# Mutations in an antibody Fv directed at a bacterial acetyltransferase

The target was a bacterial acetyltransferase: MNNTKVAETIRLACLEAALEAYENAGISGLCAEGRWECAVQAIRDLNLESILSTPDSAHKDKSDISN

The starting Fv, numbered sequentially along each chain, was: VH: QVQLPESGPRLVKPSETLSLTCSVSGESVNNVKESWTWIRQHPGKGLEWIGNIASKGNTEYSPSLKTRLTISIDTSKNQFYLRLNSATAADTAVYYCARKEVRWYGGRPSIFAMDVWGQGTTVTVSS VL: DIVMTQSPLSLPVTPGEPASISCRSSQSVVKRKNITYLDWYLQKPGQSPQLLIYLASNRASGVPDRFSGSGSGTYFTLKISRVEAEDVGVYYCMQFRVANRTFGQGTKVEIK

Predicted complex (target, then binder):
Amino acid sequence: MNNTKVAETIRLACLEAALEAYENAGISGLCAEGRWECAVQAIRDLNLESILSTPDSAHKDKSDISN
Amino acid sequence: QVQLPESGPRLVKPSETLSLTCSVSGESVNNVKESWTWIRQHPGKGLEWIGNIASKGNTEYSPSLKTRLTISIDTSKNQFYLRLNSATAADTAVYYCARKEVRWYGGRPSIFAMDVWGQGTTVTVSS
Amino acid sequence: DIVMTQSPLSLPVTPGEPASISCRSSQSVVKRKNITYLDWYLQKPGQSPQLLIYLASNRASGVPDRFSGSGSGTYFTLKISRVEAEDVGVYYCMQFRVANRTFGQGTKVEIK
């Protein structure tokens, strides 16, 4: 697996987890500090092995195609 | 064990301000992962959401009450408050305070409803 | 505002039999990733409300597994697989998809 592809997969997973947690905390009526803590915790709780084992997002190498 | 007793005058005259206190014991109201809620129940009727406040003072109010409503929090006293100006007989109800907590379940955030409620206090608005 | 409509408003039950309560919203209470912002509460006679089900289908702590919630979009169901005498009271659905949280009118469950 291309190192750039792995890094991008993890970055996208972190962004998605954080944004979801922040939004759900806001809907629950939390202040911005509480929303931030939920977002950070969602990143800490990611299962990286599971994310990297997801077949379609982890194995494509678009940089080879573009060159 | 978290408890949320409500207190305040049980009789309010029309046009005066309805003021209630929720005293929180068993945890700090200065918890950024929680919000604190007022709910009321008119005689023989269902539940009505009034509003809520988070520990840093941000509020959300029912649109039908917003022009008369103030919810505030005092972390040093571990209390939050309801003020409803210009009371009318239509404000006669049992008033509850409640805690809404965000909890993590299985390593992901979950959203909670009001999981801890006070016992309720009856307020009558009458001449 | 999202209007929550419960049916039936009164539900006489026989202990040991199943019961079902429906809740309909005037607008979807689902947001991204199919998260459903709907909770169920029970108010037993003379008591404060208590949480039964959060996010449409999750039982709150200490709630027996005879209670289950389901549904999506605008139609939701609370089921009691075998009603017990302690299950009497008024059941409320509540949405919090938008800032103005609203409850259904309540369904009174009582022993016939």
């Amino acid at each position: 697996m291309n190192n750039t592809k792995v890094a991008e997969t993890i970055r996208l997973a972190c962004l998605e987890a954080a944004l979801e947690a922040y939004e759900n905390a806001g809907i629950s009526g939390l202040c911005a500090e509480g929303r931030w803590e939920c977002a950070v915790q969602a990143i800490r709780d990611l299962n990286l092995e599971s994310i990297l084992s997801t077949p379609d997002s982890a194995h494509k190498d678009k940089s080879d195609i573009s060159n | 064990q978290v408890q949320l007793p409500e207190s305040g005058p049980r009789l309010v005259k029309p046009s005066e301000t309805l003021s209630l206190t929720c005293s929180v014991s068993g945890e700090s109201v200065n918890n950024v992962k929680e919000s604190w809620t007022w709910i009321r129940q008119h005689p023989g009727k269902g539940l009505e959401w009034i509003g809520n406040i988070a520990s840093k003072g941000n509020t959300e109010y029912s649109p039908s009450l917003k022009t008369r409503l103030t919810i505030s929090i005092d972390t040093s006293k571990n209390q939050f408050y309801l003020r409803l100006n210009s009371a009318t007989a239509a404000d006669t109800a049992v008033y509850y305070c409640a805690r809404k907590e965000v909890r993590w379940y299985g390593g992901r955030p979950s959203i909670f409803a009001m999981d801890v409620w006070g016992q309720g206090t009856t307020v009558t608005v009458s001449s | 505002d999202i209007v929550m409509t419960q049916s039936p408003l009164s539900l006489p039950v026989t202990p040991g039999e199943p019961a079902s309560i429906s809740c309909r919203s005037s607008q979807s209470v689902v947001k991204r990733k199919n998260i459903t912002y709907l909770d169920w509460y029970l108010q037993k006679p003379g008591q404060s409300p208590q949480l039964l089900i959060y996010l449409a289908s999750n039982r709150a702590s200490g709630v027996p597994d005879r209670f289950s919630g389901s549904g999506s979009g605008t139609y939701f169901t609370l089921k009691i697989s075998r009603v017990e005498a302690e299950d009497v009271g008024v059941y409320y659905c509540m949405q919090f998809r938008v800032a103005n949280r609203t409850f259904g009118q309540g369904t009174k469950v009582e022993i016939k």

Every structure and outcome below reflects a computational prediction of the interface, not a laboratory measurement.

## Light Arg32Tyr and Tyr37Thr

The first variant had tyrosine in place of light Arg32, which formed a salt bridge with target Glu23, and threonine in place of light Tyr37, which hydrogen-bonded to target Asn24 and touched Ile27. Judged against the starting design, the initial reference, the pair diminished predicted binding. No reliable pose emerged, possibly because two polar contacts were removed together.

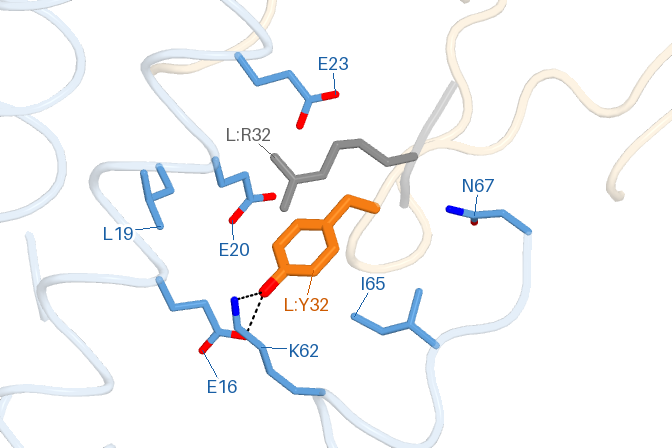
Tyrosine in place of light Arg32 near target Glu20 and Glu23, with the old side chain gray, the new one orange and target residues blue. Dashes in these pictures mark polar contacts in a single prediction; the text goes by what most predictions agree on, which may be fewer bonds.

## Heavy Ser35Gln, Lys100His and Val102Phe

The heavy chain received glutamine in place of Ser35, histidine in place of Lys100 and phenylalanine in place of Val102. The serine had hydrogen-bonded to the target Ser28 backbone, while the lysine touched Ser28 and the valine Leu30. This variant likely ranked below the reference. Its placement was uncertain, and the larger glutamine and phenylalanine may have crowded the site.

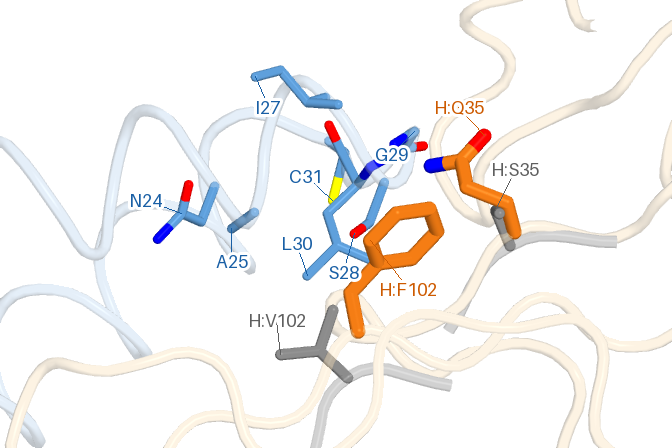
Glutamine and phenylalanine in place of heavy Ser35 and Val102, overlaid on the reference pose near target Ser28 and Leu30.

## Heavy Ala54Ile and Pro109Arg, light Lys31Trp

Isoleucine stood in place of heavy Ala54, which contacted target Leu30 and Cys31, and arginine in place of the peripheral heavy Pro109. Tryptophan replaced light Lys31, a salt-bridge partner of target Glu23. The set was predicted to underperform the reference. No dependable contacts were available, but losing the charge pair was a plausible cost.

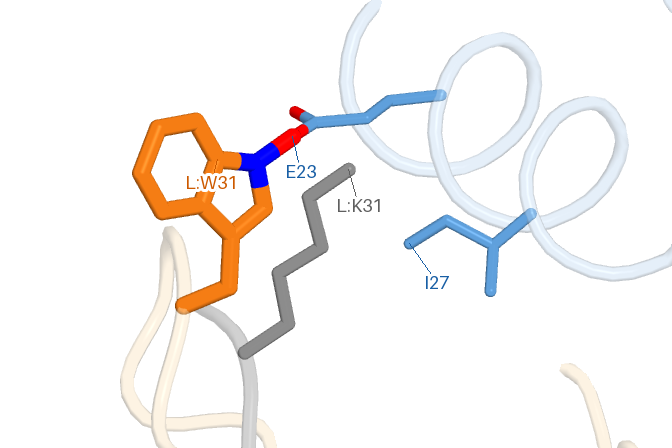
Tryptophan in place of light Lys31 near target Glu23 and Ile27.

## Heavy Val32Thr and Gly107Ala, light Phe96Tyr

Threonine went in place of heavy Val32, which lay against target Cys31, Glu33, Gly34 and Glu37. Alanine replaced heavy Gly107, near target Asp45, and tyrosine replaced light Phe96, against target Ile27. All told, the variant was expected to bind more weakly than the reference. Its pose was unresolved, although burying new hydroxyls at nonpolar contacts could have been unfavorable.

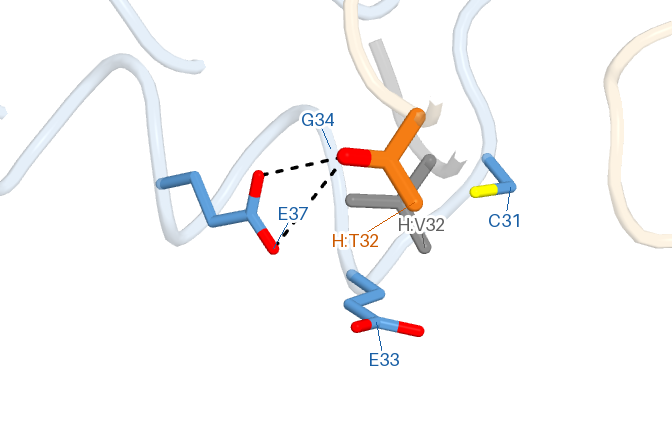
Threonine in place of heavy Val32 near target Cys31, Glu33, Gly34 and Glu37.

## Light Tyr37Trp and Arg97Leu

The light chain took tryptophan in place of Tyr37, the partner of target Asn24 and Ile27, and leucine in place of Arg97, which lacked a persistent contact. When these were introduced, predicted binding improved, and the variant became the reference. Tryptophan covered both target residues without the hydrogen bond, while leucine grazed Ile27. Broader packing may have outweighed the lost bond, though neither mutation was tested alone.

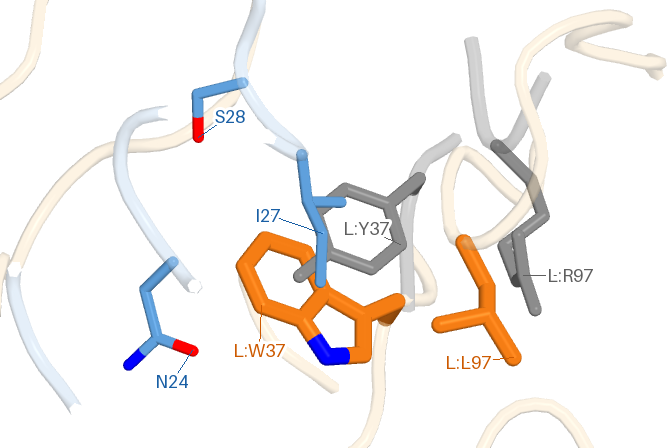
Tryptophan and leucine in place of light Tyr37 and Arg97 near target Asn24 and Ile27.

## Heavy Lys33Phe, Ser35Val and Tyr105Ser

Phenylalanine was put in place of heavy Lys33, which touched target Glu37, and valine in place of the backbone-bonding heavy Ser35. Serine replaced heavy Tyr105, which brushed target Asp45. These mutations likely left complex formation unaffected and were not kept. Phenylalanine reached target Glu37 and Cys38, and valine met Gly29 and Leu30. Those gains perhaps offset the lost Ser28 bond and reduced packing by heavy Val32.

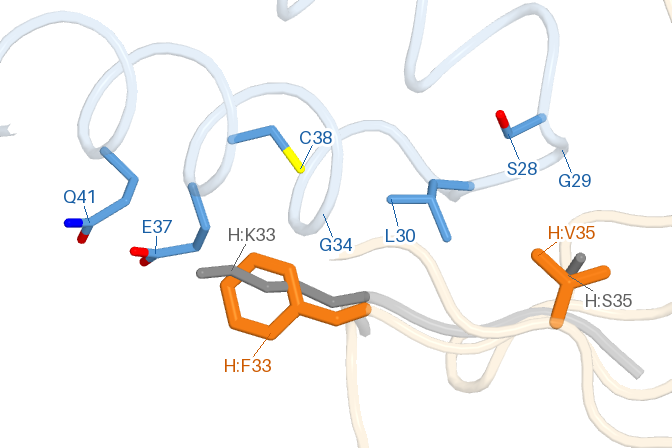
Phenylalanine and valine in place of heavy Lys33 and Ser35 near target Gly29, Leu30, Glu37 and Cys38.

## Heavy Phe112Ile, light Arg101Phe

This variant carried isoleucine in place of heavy Phe112, which rested on target Asn24 and Ser28, and phenylalanine in place of light Arg101, which hydrogen-bonded to the target Ile27 backbone. Relative to the reference, it showed diminished computed binding. Isoleucine made no lasting contact, and phenylalanine, whose side chain cannot donate that bond, only skimmed Ile27. Either loss could have been responsible.

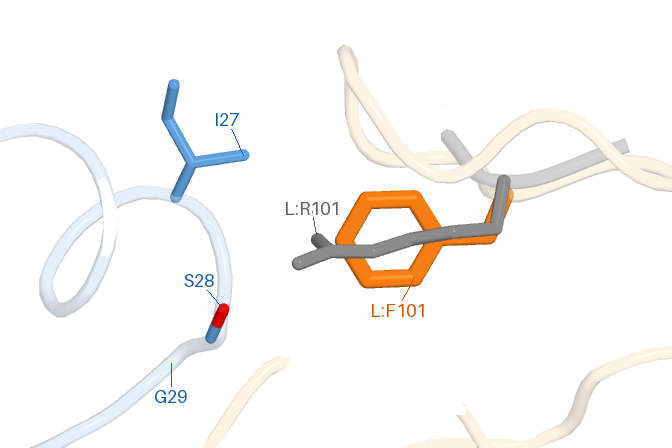
Phenylalanine in place of light Arg101 near target Ile27.

## Heavy Gly107Thr and Phe112Pro

Threonine stood in place of heavy Gly107, which grazed target Ala42 and Asp45, and proline in place of heavy Phe112, against target Asn24 and Ser28. The variant likely ranked alongside the reference, which was retained. Threonine brushed target Leu46, and proline kept the Ser28 contact, suggesting that an aromatic ring was not essential there.

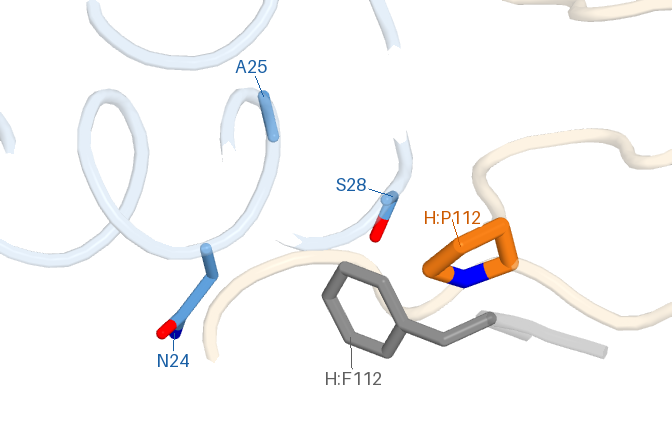
Proline in place of heavy Phe112 near target Asn24 and Ser28.

## Heavy Glu60Asp, Gly106Pro and Phe112Tyr

The heavy chain received aspartate in place of Glu60, proline in place of Gly106 and tyrosine in place of Phe112. The glutamate had grazed target Gly29, the glycine had no stable partner, and the phenylalanine touched Asn24 and Ser28. The set was predicted to outperform the reference and replaced it. Tyrosine hydrogen-bonded to target Asn24 and proline met Asp45, although heavy Trp104 lost contact with target Cys38. Either new interaction may have helped, whereas aspartate stayed marginal.

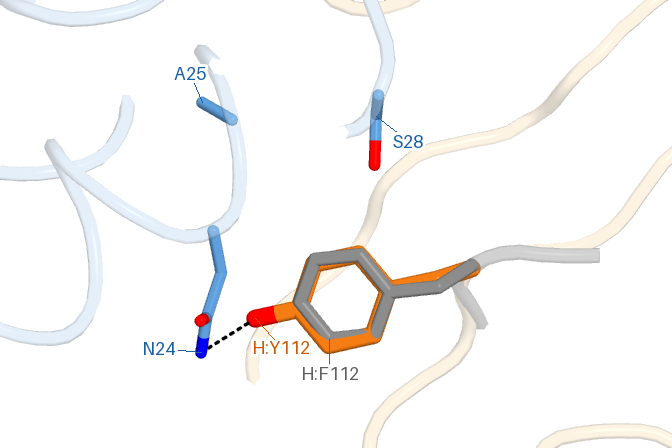
Tyrosine in place of heavy Phe112 near target Asn24 and Ser28.

## Heavy Tyr112Phe, light Trp37Tyr

Two partners of target Asn24 reverted, with phenylalanine in place of heavy Tyr112 and tyrosine in place of light Trp37. Overall, the variant was modelled as binding more weakly than the reference. Heavy position 112 lost its hydrogen bond to Asn24 while light position 37 regained one, and light Arg32 and Phe96 each lost some packing. The two bonding arrangements were apparently not interchangeable.

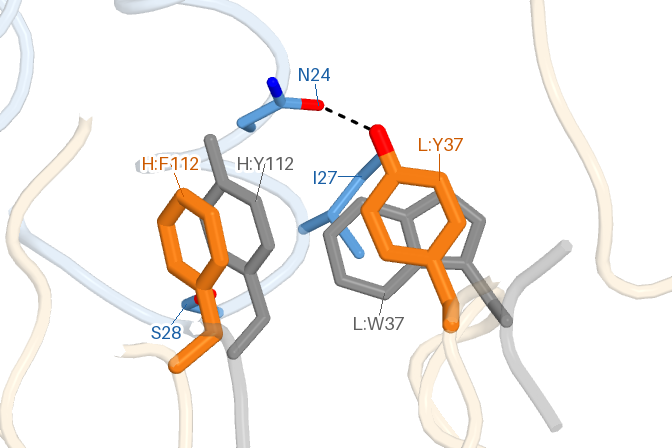
Tyrosine in place of light Trp37 and phenylalanine in place of heavy Tyr112 near target Asn24, Ile27 and Ser28.

## Heavy Lys100Tyr and Ser110Pro, light Lys33Asn

Tyrosine went in place of heavy Lys100, against target Ser28, and proline in place of the noncontacting heavy Ser110. Asparagine replaced light Lys33, which paired with target Glu16 and touched Glu20. With these introduced, computed binding improved, giving a new reference. Tyrosine still met Ser28 and heavy Trp104 regained target Cys38, while proline and asparagine made no regular contact. Better packing or a stiffer loop may have outweighed the lost salt bridges, one to target Glu16 and one between heavy Lys56 and target Glu33.

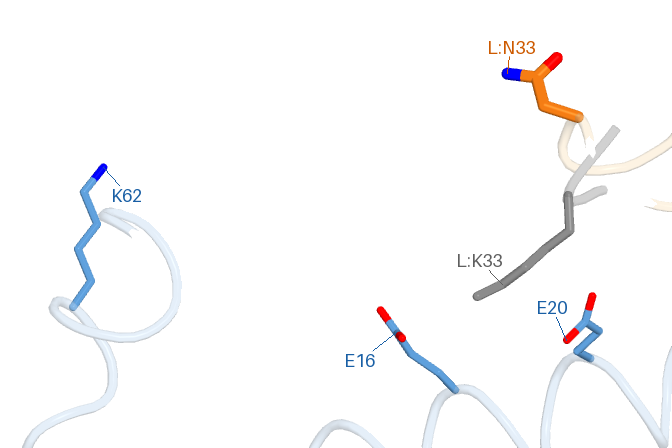
Asparagine in place of light Lys33 near target Glu16 and Glu20.

## Heavy Glu34Asp and Tyr100Phe, light Phe96Asn

Aspartate stood in place of heavy Glu34, which skimmed target Leu30, and phenylalanine in place of heavy Tyr100, against target Ser28. Asparagine replaced light Phe96, which covered target Ile27 and Ser28. The mutations likely made little difference to complex formation and were set aside. Phenylalanine kept the Ser28 contact, suggesting that the hydroxyl was dispensable. Packing around target Ile27 thinned, perhaps balanced by new light-chain hydrogen bonds to target Asn24 and Glu20.

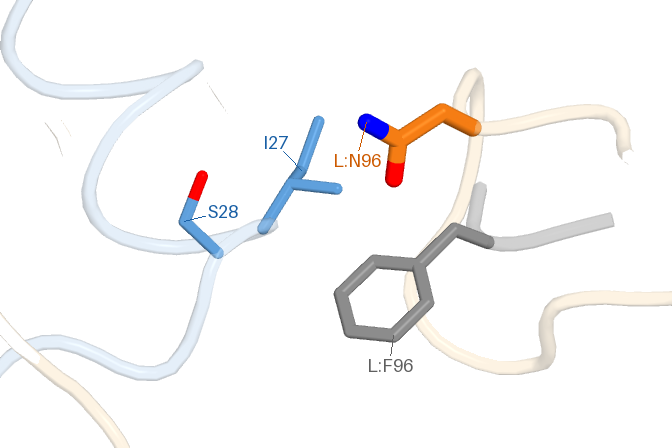
Asparagine in place of light Phe96 near target Ile27 and Ser28.

## Heavy Ser35Thr and Ala54Gly, light Leu97Arg

This variant had threonine in place of heavy Ser35, bonded to target Ser28, and glycine in place of heavy Ala54, against target Leu30 and Cys31. Arginine replaced light Leu97, which grazed target Ile27. Predicted binding was about unchanged, and the reference stood. Threonine traded the hydrogen bond for packing against target Gly29 and Leu30, glycine lost contact, and arginine remained marginal. A restored salt bridge between heavy Lys56 and target Glu33 may have compensated.

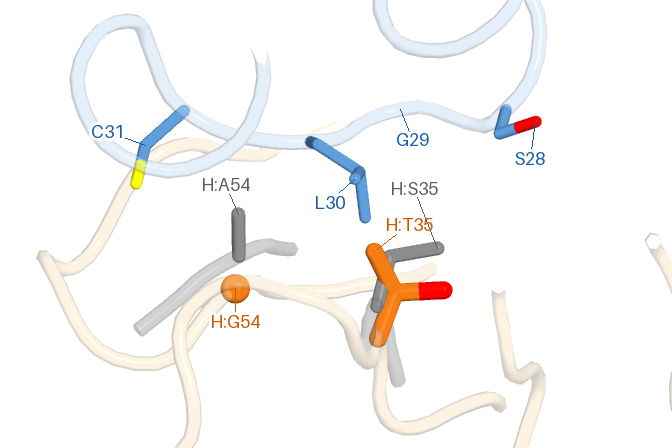
Threonine and glycine in place of heavy Ser35 and Ala54 near target Ser28 to Cys31.

## Heavy Tyr112His, light Lys31Leu

Histidine was put in place of heavy Tyr112, which by then simply rested on target Asn24, and leucine in place of light Lys31, paired with target Glu23. The variant likely ranked far below the reference and could not be placed reliably. As with the earlier tryptophan, removing the lysine's charge was a possible cause, but histidine could also have contributed.

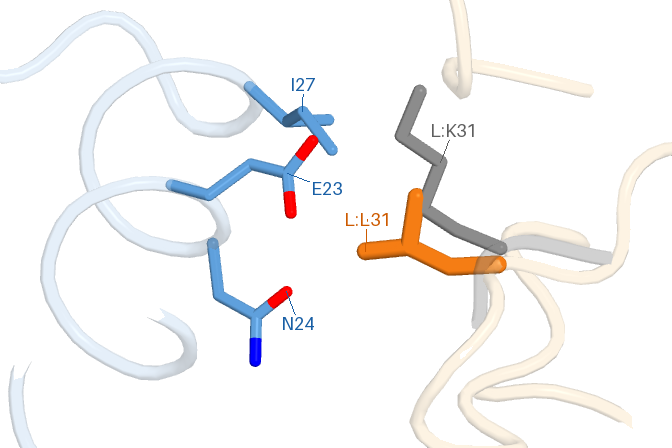
Leucine in place of light Lys31, overlaid on the reference pose near target Glu23, Asn24 and Ile27.

## Heavy Ser35Tyr, light Trp37Leu and Phe96Val

Tyrosine went in place of heavy Ser35, beside target Ser28 and Gly29. Leucine and valine went in place of light Trp37 and Phe96, which together covered target Asn24, Ile27 and Ser28. The set was predicted to underperform the reference by a wide margin. No convincing pose was found, and crowding by tyrosine or the loss of two aromatic surfaces may have been to blame.

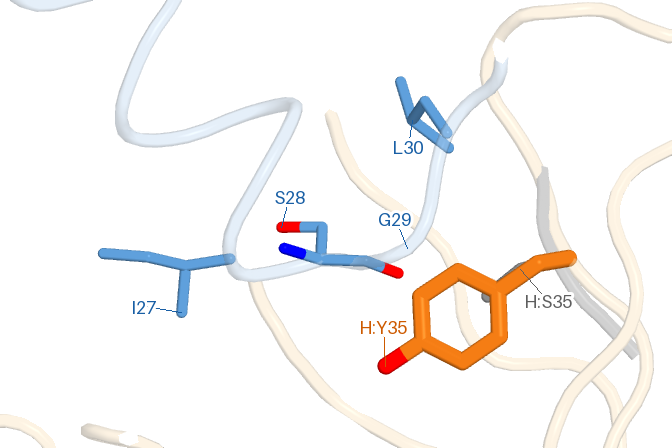
Tyrosine in place of heavy Ser35, overlaid on the reference pose near target Ile27 to Leu30.

## Heavy Lys33Arg, Ser35Ile and Tyr100Trp

The heavy chain took arginine in place of Lys33, which touched target Glu37, and isoleucine and tryptophan in place of Ser35 and Tyr100, both partners of target Ser28. Altogether, the variant was expected to bind more weakly than the reference. Arginine formed a salt bridge with Glu37, and both other residues contacted Ser28, but the serine's hydrogen bond disappeared. Heavy Ala54 and light Lys31 and Trp37 also lost packing, suggesting that the added bulk shifted the interface.

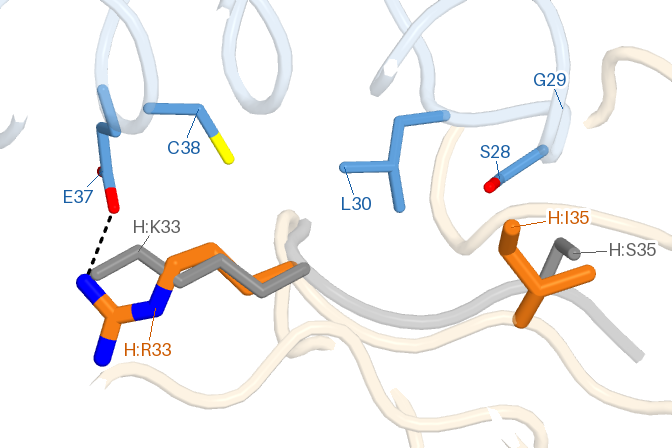
Isoleucine and arginine in place of heavy Ser35 and Lys33 near target Ser28, Leu30 and Glu37.

## Heavy Lys33Phe, light Ile35Leu

Phenylalanine stood in place of heavy Lys33, against target Glu37, and leucine in place of light Ile35, which brushed target Glu20 and Asn24. The pair likely favored complex formation relative to the reference and was kept. Phenylalanine again spanned target Glu37 and Cys38, leucine settled against Asn24, and light Asn34 gained a hydrogen bond to target Asn24. Both sites may have contributed, as the phenylalanine had brought no net gain with different companions.

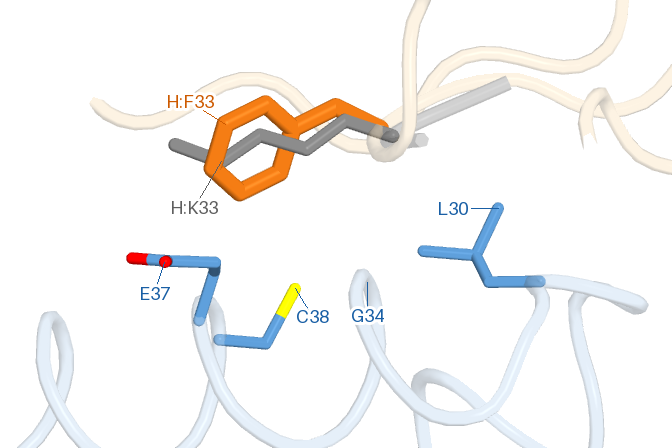
Phenylalanine in place of heavy Lys33 near target Glu37 and Cys38.

## The combined mutations

That variant was the best overall and was predicted to bind far better than the starting design: VH: QVQLPESGPRLVKPSETLSLTCSVSGESVNNVFESWTWIRQHPGKGLEWIGNIASKGNTDYSPSLKTRLTISIDTSKNQFYLRLNSATAADTAVYYCARYEVRWYPGRPPIYAMDVWGQGTTVTVSS VL: DIVMTQSPLSLPVTPGEPASISCRSSQSVVKRNNLTWLDWYLQKPGQSPQLLIYLASNRASGVPDRFSGSGSGTYFTLKISRVEAEDVGVYYCMQFLVANRTFGQGTKVEIK

It carried the new residues heavy Phe33, Asp60, Tyr100, Pro106, Pro110 and Tyr112, and light Asn33, Leu35, Trp37 and Leu97.

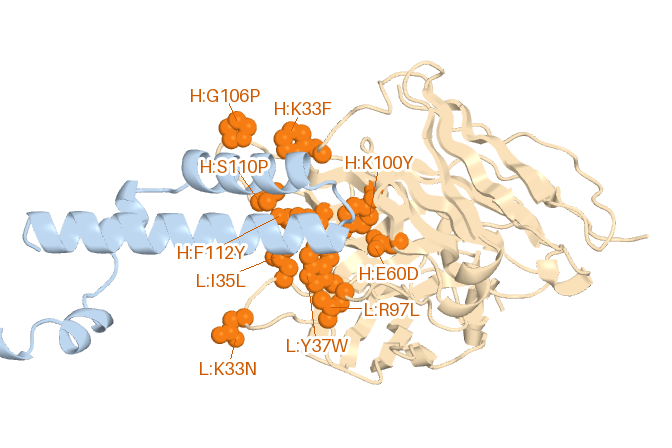
The final complex, with the target pale blue, the binder pale orange and side chains differing from the start as orange spheres.

The predictions favored aromatic packing against the target's helical residues, with light Trp37 and heavy Tyr100 and Tyr112 around target Asn24, Ile27 and Ser28, and heavy Phe33 and Trp104 around target Cys38. They also favored keeping positive light Lys31 and Arg32 beside target Glu23, and hydrogen-bonding side chains at light Arg101 and heavy Ser35 for the backbone of target Ile27 and Ser28. The salt bridge to target Glu16 appeared dispensable.

Beside the target's Gly29 to Cys31 loop, the predictions favored small side chains: serine, threonine and valine were tolerated at heavy position 35, whereas variants with glutamine, isoleucine or tyrosine fared worse. Although grouped mutations left individual effects uncertain, the computed results favored avoiding bulk at that loop, loss of positive charge near target Glu23, and simultaneous removal of both light-chain rings over target Ile27.